User: The target is a BON domain-containing protein from Alcaligenaceae.

Target sequence: MIRNKLSRAVVMGAAVLALGACAGDPTPRDTAQYTEDASINTNVQAAVVGVPGVHANNIQVTTYEGVVTLRGTVDNKLAAQNAIQAARQVAGVKKVNFDLQLAQR

Starting minibinder: SPDEEDILKRLKKVVDALEGESPKTIFNKARKAFEALLKEKGITPKDVKHASPDIQALYNVFANFEDDPETGLELIKFILQ

Modelled complex:
């Protein structure tokens, strides 16, 4: 009468844990993308600070999976346009986002 | 230059009136309006090099961002603010 309840209750169900192993390990490509983003970021920084009206101390460049973001201040609206165009021309850049303000005088 | 100020003012009105349209639609209609305004004022592509920085910036956006109208529109709005 009681035998069927006690003998089976202690076995916990199997958990499906395959998600982490399959999803989390294209490691050589993730490392390559991370290294490529660092190279892109350096090249974008160099290109952008060469634009008249852009000052290295006033602009921040970040790159993630080929998406570049420019933040900070520029001297005028032409400098903003030229900086974004210069960034998009760097090899490996997929998209340029910006959050720019005009410098106060 | 009063003519350049009028171009900027009228282009801003065009962009504002198109609120709600897709970025591609707004970009393309704004480009056509800008070209028409330059022609109305007698400003040729050669003359743009000597125009105000805002006119030069707009000209460059319309020339270079046809393949990325979302970013192009964000730049146009930044310039016209």
């Amino acid at each position: 009468m009681i035998r069927n309840k006690l003998s089976r209750a202690v076995v916990m169900g199997a958990a499906v844990l395959a998600l982490g192993a399959c999803a989390g390990d294209p490691t050589p490509r993730d490392t390559a993308q991370y290294t490529e983003d660092a190279s892109i970021n350096t090249n974008v920084q160099a290109a952008v600070v060469g634009v008249p009206g852009v000052h290295a101390n006033n602009i921040q460049v970040t790159t993630y999976e080929g998406v570049v973001t420019l933040r900070g201040t520029v001297d005028n609206k032409l400098a903003a346009q030229n900086a974004i165009q210069a960034a998009r021309q760097v090899a490996g850049v997929k998209k340029v986002n910006f959050d720019l303000q005009l410098a106060q005088r | 230059s009063p003519d350049e100020e009028d171009i900027l003012k009228r282009l801003k009105k065009v962009v504002d009136a198109l609120e709600g349209e897709s970025p591609k639609t707004i970009f393309n209609k704004a480009r056509k309006a800008f070209e028409a305004l330059l022609k109305e004022k007698g400003i040729t592509p050669k003359d743009v090099k000597h125009a105000s920085p805002d006119i030069q910036a707009l000209y460059n956006v319309f020339a270079n961002f046809e393949d990325d109208p979302e970013t192009g529109l964000e730049l146009i709005k930044f310039i016209l603010q």

Reply: All structures and outcomes here are computed predictions, not measurements.

User: The first step is A57S with F65Q. Binder A57, in helix 4, rests against target L78, and loop residue F65 against target I84, Q85 and R88. Is this predicted to be an improvement?

Reply: No, a large step backward. S57 only grazes the target, while Q65 hydrogen-bonds to target R88 but leaves I84 and Q85. New salt bridges to target K95 apparently cannot offset the lost nonpolar packing, though either replacement could be responsible.

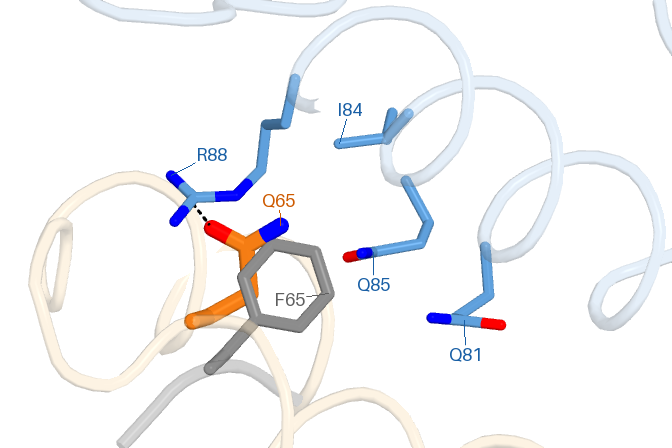
F65Q beside target Q81, I84, Q85 and R88, with the old side chain gray, the new one orange and target residues blue. Throughout, dashed lines are the polar contacts of just the one model drawn; the description keeps to bonds found in a majority of the models.

User: Binder N60, in helix 4, lies against target Q81 and hydrogen-bonds to it. Is N60F worth pursuing?

Reply: No, predicted binding is far worse. F60 meets target L78 instead, and binder Q56 loses its contact there. The ring cannot reproduce the amide's hydrogen bond, which probably matters.

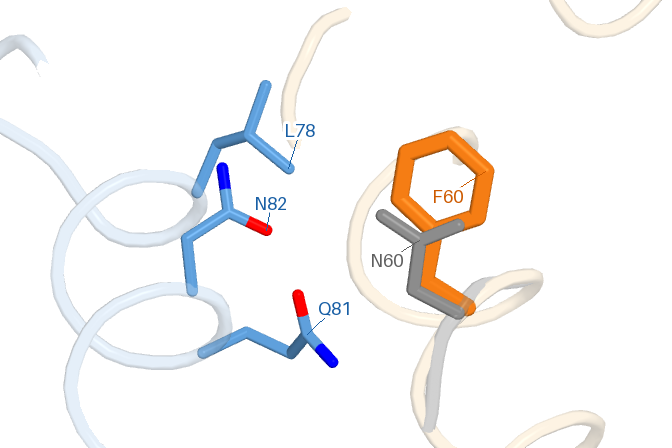
N60F with target L78, Q81 and N82.

User: In binder helix 5, L75 touches target Q81, I84 and F98, while I79 meets target K77 through packing and a backbone hydrogen bond. Does L75T with I79D improve on the parent sequence?

Reply: No, it is a major predicted setback, and the variant has no reliable placement on the target. Losing two hydrophobic side chains together plausibly undermines this helix's grip.

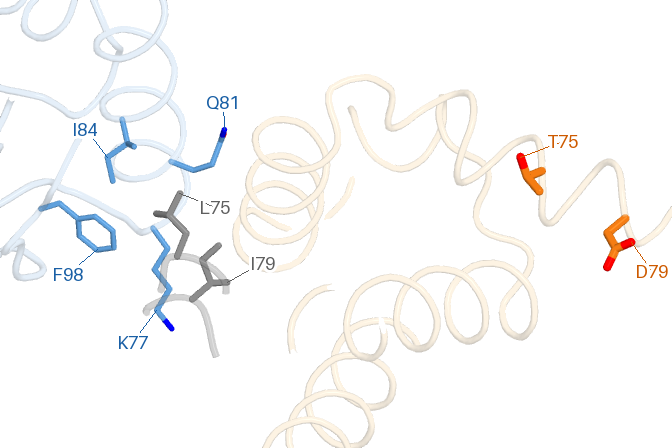
L75T and I79D overlaid on the parent's pose, with target K77, Q81, I84 and F98.

User: Binder D54, in helix 4, just brushes target K77, and F65 covers target I84, Q85 and R88. Does binding rise after D54K with F65L?

Reply: No, it is predicted to fall sharply, and the binder's position becomes uncertain. K54 might repel target K77, and leucine offers less surface than the ring, but these effects cannot be separated.

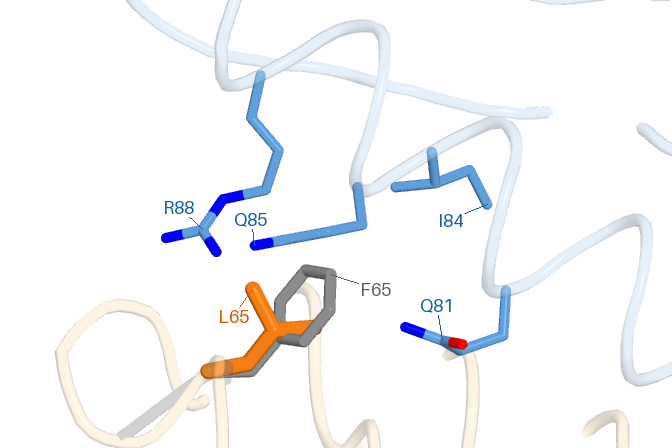
F65L overlaid on the parent's pose, with target Q81, I84, Q85 and R88.

User: Binder T71, in helix 5, hydrogen-bonds to target K95. Does T71K bind more tightly or more loosely?

Reply: More loosely, by prediction. K71 reaches along the target strand, hydrogen-bonding to N97 and the V96 backbone and touching F98. Binder L75 loses target Q81, however, so the longer side chain may disturb neighboring packing.

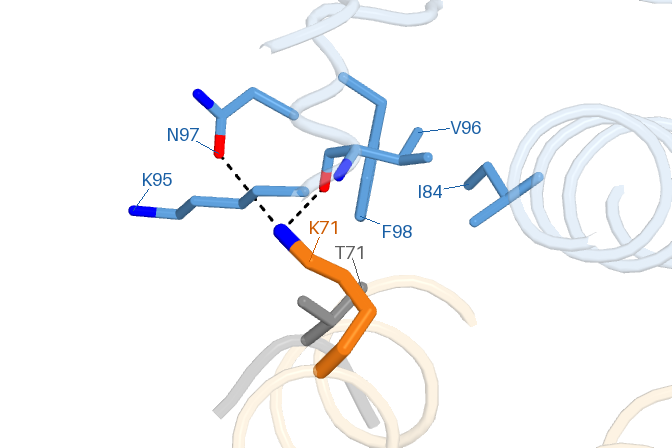
T71K with target I84, K95, V96, N97 and F98.

User: What does F65Y do to affinity, given that this binder ring lies on target I84, Q85 and R88?

Reply: It reduces predicted affinity. Y65 keeps target R88 and hydrogen-bonds to Q85, but loses I84. The added hydroxyl probably moves the ring off that hydrophobic partner.

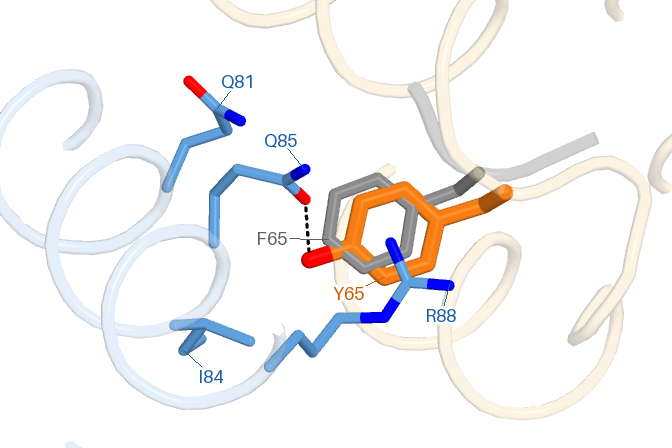
F65Y with target Q81, I84, Q85 and R88.

User: Binder N60 hydrogen-bonds to target Q81, and L75 sits against target Q81, I84 and F98. Is N60D with L75K predicted to be an improvement?

Reply: No, it is much worse, with no dependable binding arrangement. Aspartate lacks the amide's hydrogen-bond donor, and lysine brings charge to a largely nonpolar patch. Either could be costly.

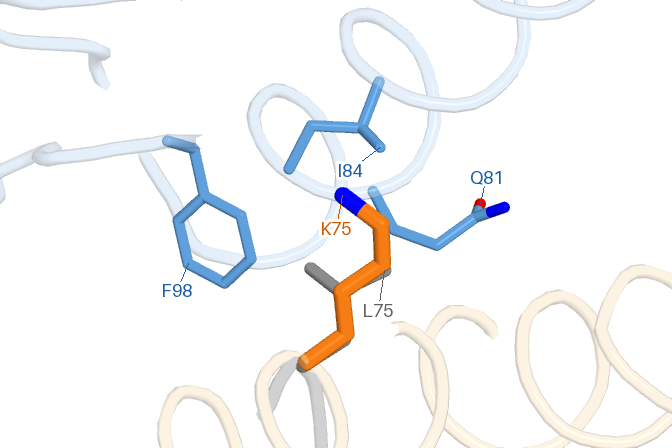
L75K overlaid on the parent's pose, with target Q81, I84 and F98.

User: Binder F78, in helix 5, nestles among target K77, A80, F98, L100 and L102. Is F78W worth pursuing?

Reply: Yes, predicted binding is far better, and this becomes the parent sequence. W78 keeps those partners and adds a hydrogen bond to the target L100 backbone. Binder P53 also gains packing with target N76, as do D54 and A57 with target K77. The larger indole probably fills the site better while its NH anchors it.

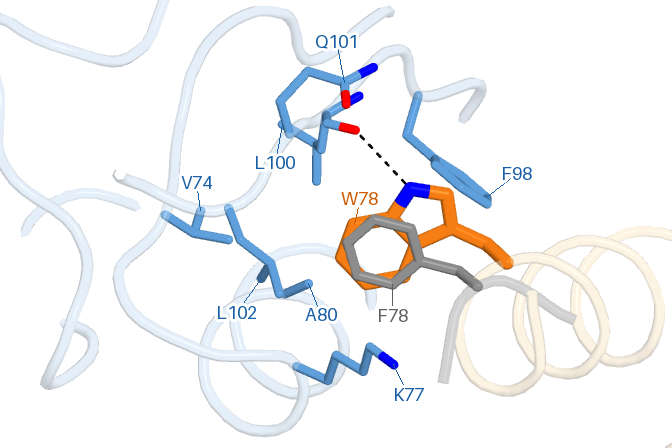
F78W with target V74, K77, A80, F98, L100, Q101 and L102.

User: Binder K9, in helix 1, has no lasting target contact. Does K9R improve on the parent sequence?

Reply: No, predicted binding is on par, so K9 stays. R9 also has no persistent partner, and keeping the same charge away from the interface understandably changes little.

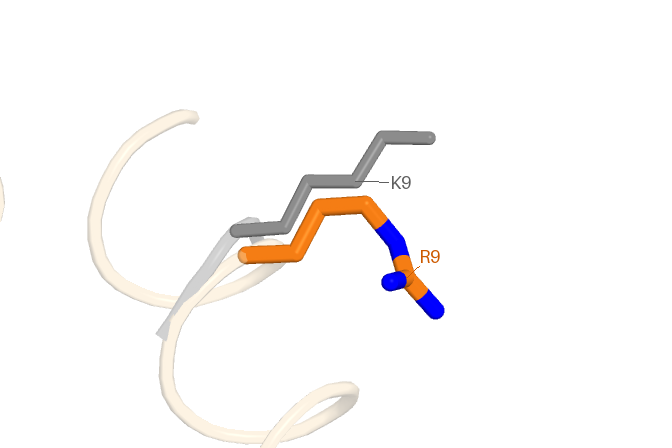
K9R, with no target residue near enough to draw.

User: In binder helix 4, V61 touches target Q81, while N64 lies on target Q85 and has a backbone hydrogen bond with R88. Does binding rise after V61T with N64L?

Reply: Yes, it is predicted to rise, and both replacements enter the parent sequence. L64 keeps the same contacts, T61 only skims target Q81, and binder D68 loses a salt bridge to target R88. These contacts do not explain the gain. Leucine may favor the helix, but neither replacement can be credited alone.

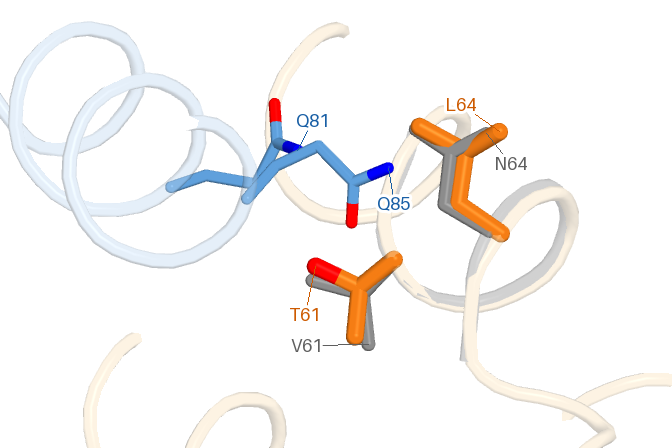
N64L and V61T with target Q81 and Q85.

User: Binder L64 now touches target Q85 and has the backbone bond with R88, while F65 rests on target I84 and R88. Does L64N with F65S bind more tightly or more loosely?

Reply: Far more loosely, in the prediction. N64 keeps target Q85 but loses the backbone bond. S65 hydrogen-bonds to target R88 yet gives up the ring's packing. Losing target I84 again suggests that contact matters, although the reversal at 64 may contribute.

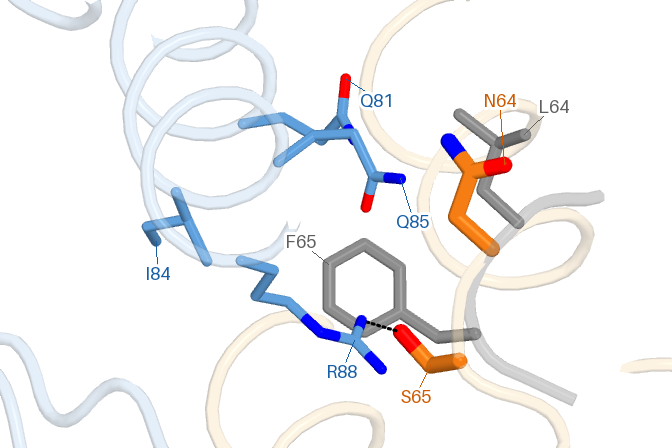
L64N and F65S with target Q81, I84, Q85 and R88.

User: Binder D54 now packs against target K77 and forms a salt bridge with it, while T61 grazes target Q81. What does D54Q with T61E do to affinity?

Reply: It greatly reduces predicted affinity and leaves the docking unresolved. Neutral glutamine cannot form the salt bridge, and glutamate may be poorly accommodated near target Q81.

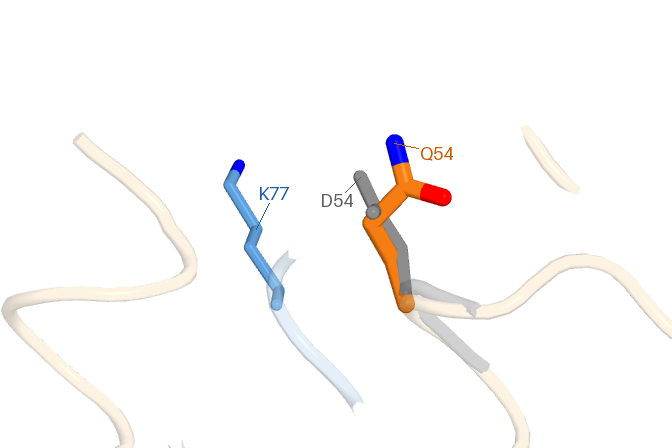
D54Q overlaid on the parent's pose, with target K77.

User: Binder D54 pairs with target K77, and N60 hydrogen-bonds to target Q81. Is D54I with N60E predicted to be an improvement?

Reply: No, a large step backward. I54 hardly reaches target K77, and E60 touches target Q81 without the hydrogen bond. Losing both polar links probably outweighs the contacts gained elsewhere.

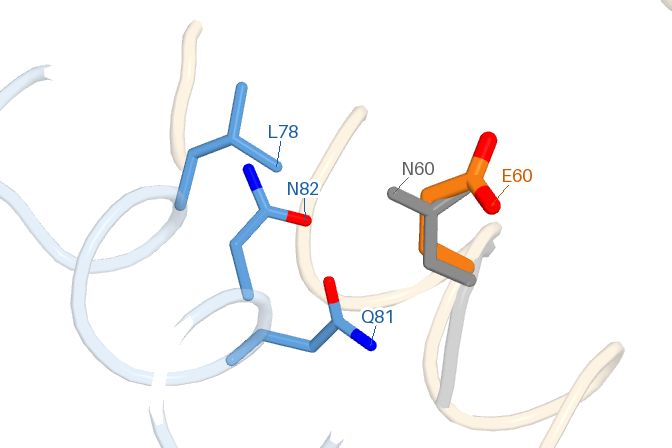
N60E with target L78, Q81 and N82.

User: Binder A57 now sits against target K77, and F65 against target I84 and R88. Is A57F with F65M worth pursuing?

Reply: No, predicted binding is much worse. F57 touches target K77 and Q81 and gains a backbone hydrogen bond with Q81, while M65 keeps only target R88. Binder P53, Q56 and N60 all lose packing, so the bulk at 57 may displace helix 4, alongside any cost of losing target I84.

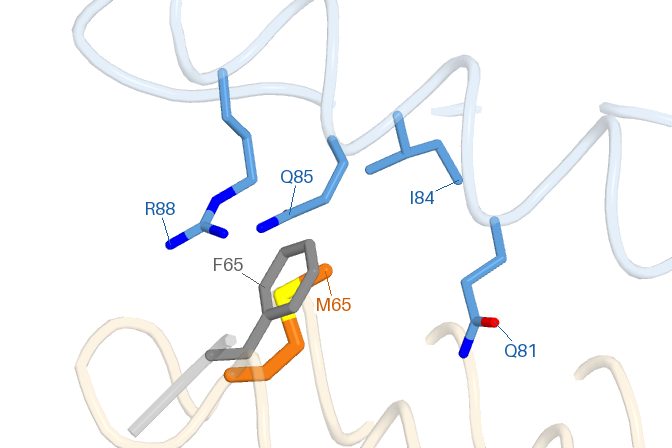
F65M with target Q81, I84, Q85 and R88.

User: Binder A57 contacts target K77. Does A57D alone improve on the parent sequence?

Reply: No, it is a big predicted setback. D57 gains a backbone hydrogen bond with target Q81 but no salt bridge to K77. Binder P53, D54 and Q56 lose their packing on target N76, K77 and L78, respectively. Alanine's small, nonpolar side chain probably lets this helix sit close.

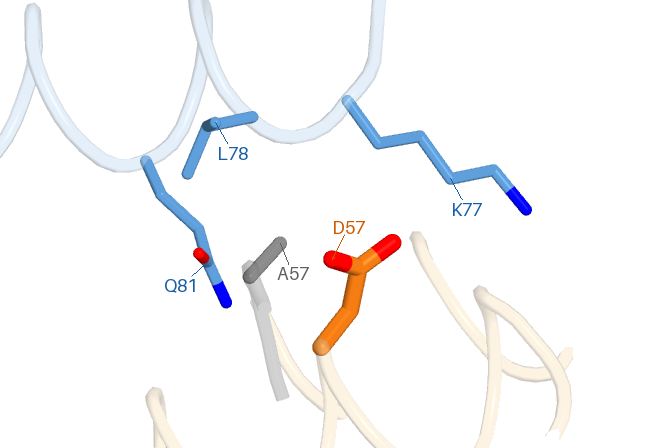
A57D with target K77, L78 and Q81.

User: Binder T61 makes only glancing contact with target Q81. Does binding rise after T61D?

Reply: No, it is predicted to fall steeply. D61 still scarcely meets target Q81, but binder P53, D54 and Q56 again lose their packing. An acidic side chain here may shift helix 4, which would also fit the variant containing T61E.

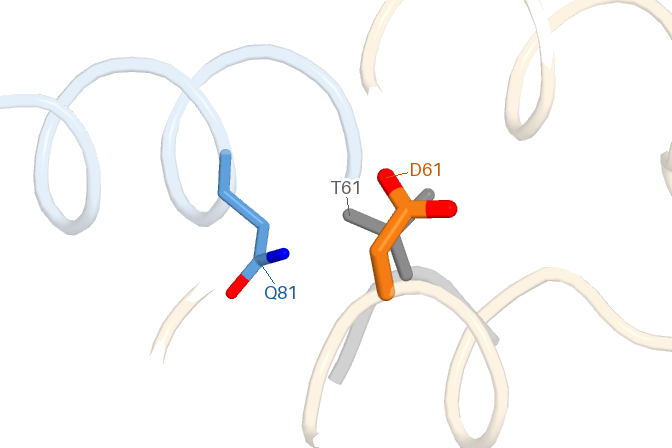
T61D with target Q81.

User: Which design is best overall, and what does this target want?

Reply: The best carries V61T, N64L and F78W. It has a confidently modelled interface and is predicted to bind far better than the start.

Final sequence: SPDEEDILKRLKKVVDALEGESPKTIFNKARKAFEALLKEKGITPKDVKHASPDIQALYNTFALFEDDPETGLELIKWILQ

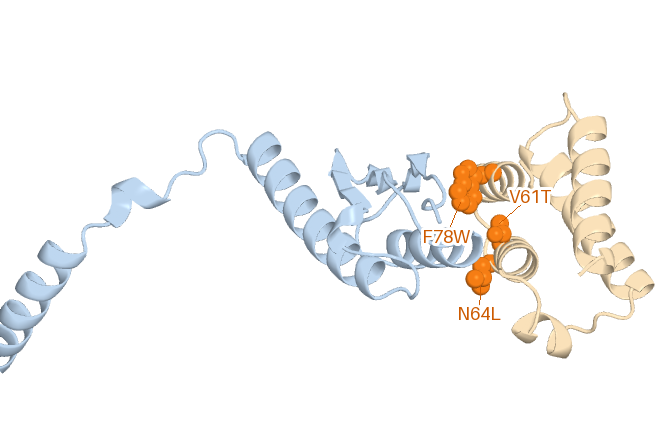
The final complex, with the target pale blue, the binder pale orange and side chains that differ from the start as orange spheres.

The predictions favor a hydrophobic anchor on binder helix 5. Tryptophan at 78 fits among target K77, A80, F98, L100 and L102 and bonds to the L100 backbone. Beside it, L75 covers target I84 and F98, and I79 meets target K77, though those two were only changed in pairs. In the binder loop, phenylalanine is favored at 65, spanning target I84 and R88, while D67 forms a salt bridge with R88.

On binder helix 4, the predictions favor an acid at 54 facing target K77 (also judged from paired replacements), a small alanine at 57, an amide at 60 for target Q81, and T61 together with L64. They argue against acids at 57 or 61, a ring at 60, lysine at 71, and trading close nonpolar packing for extra polar contacts.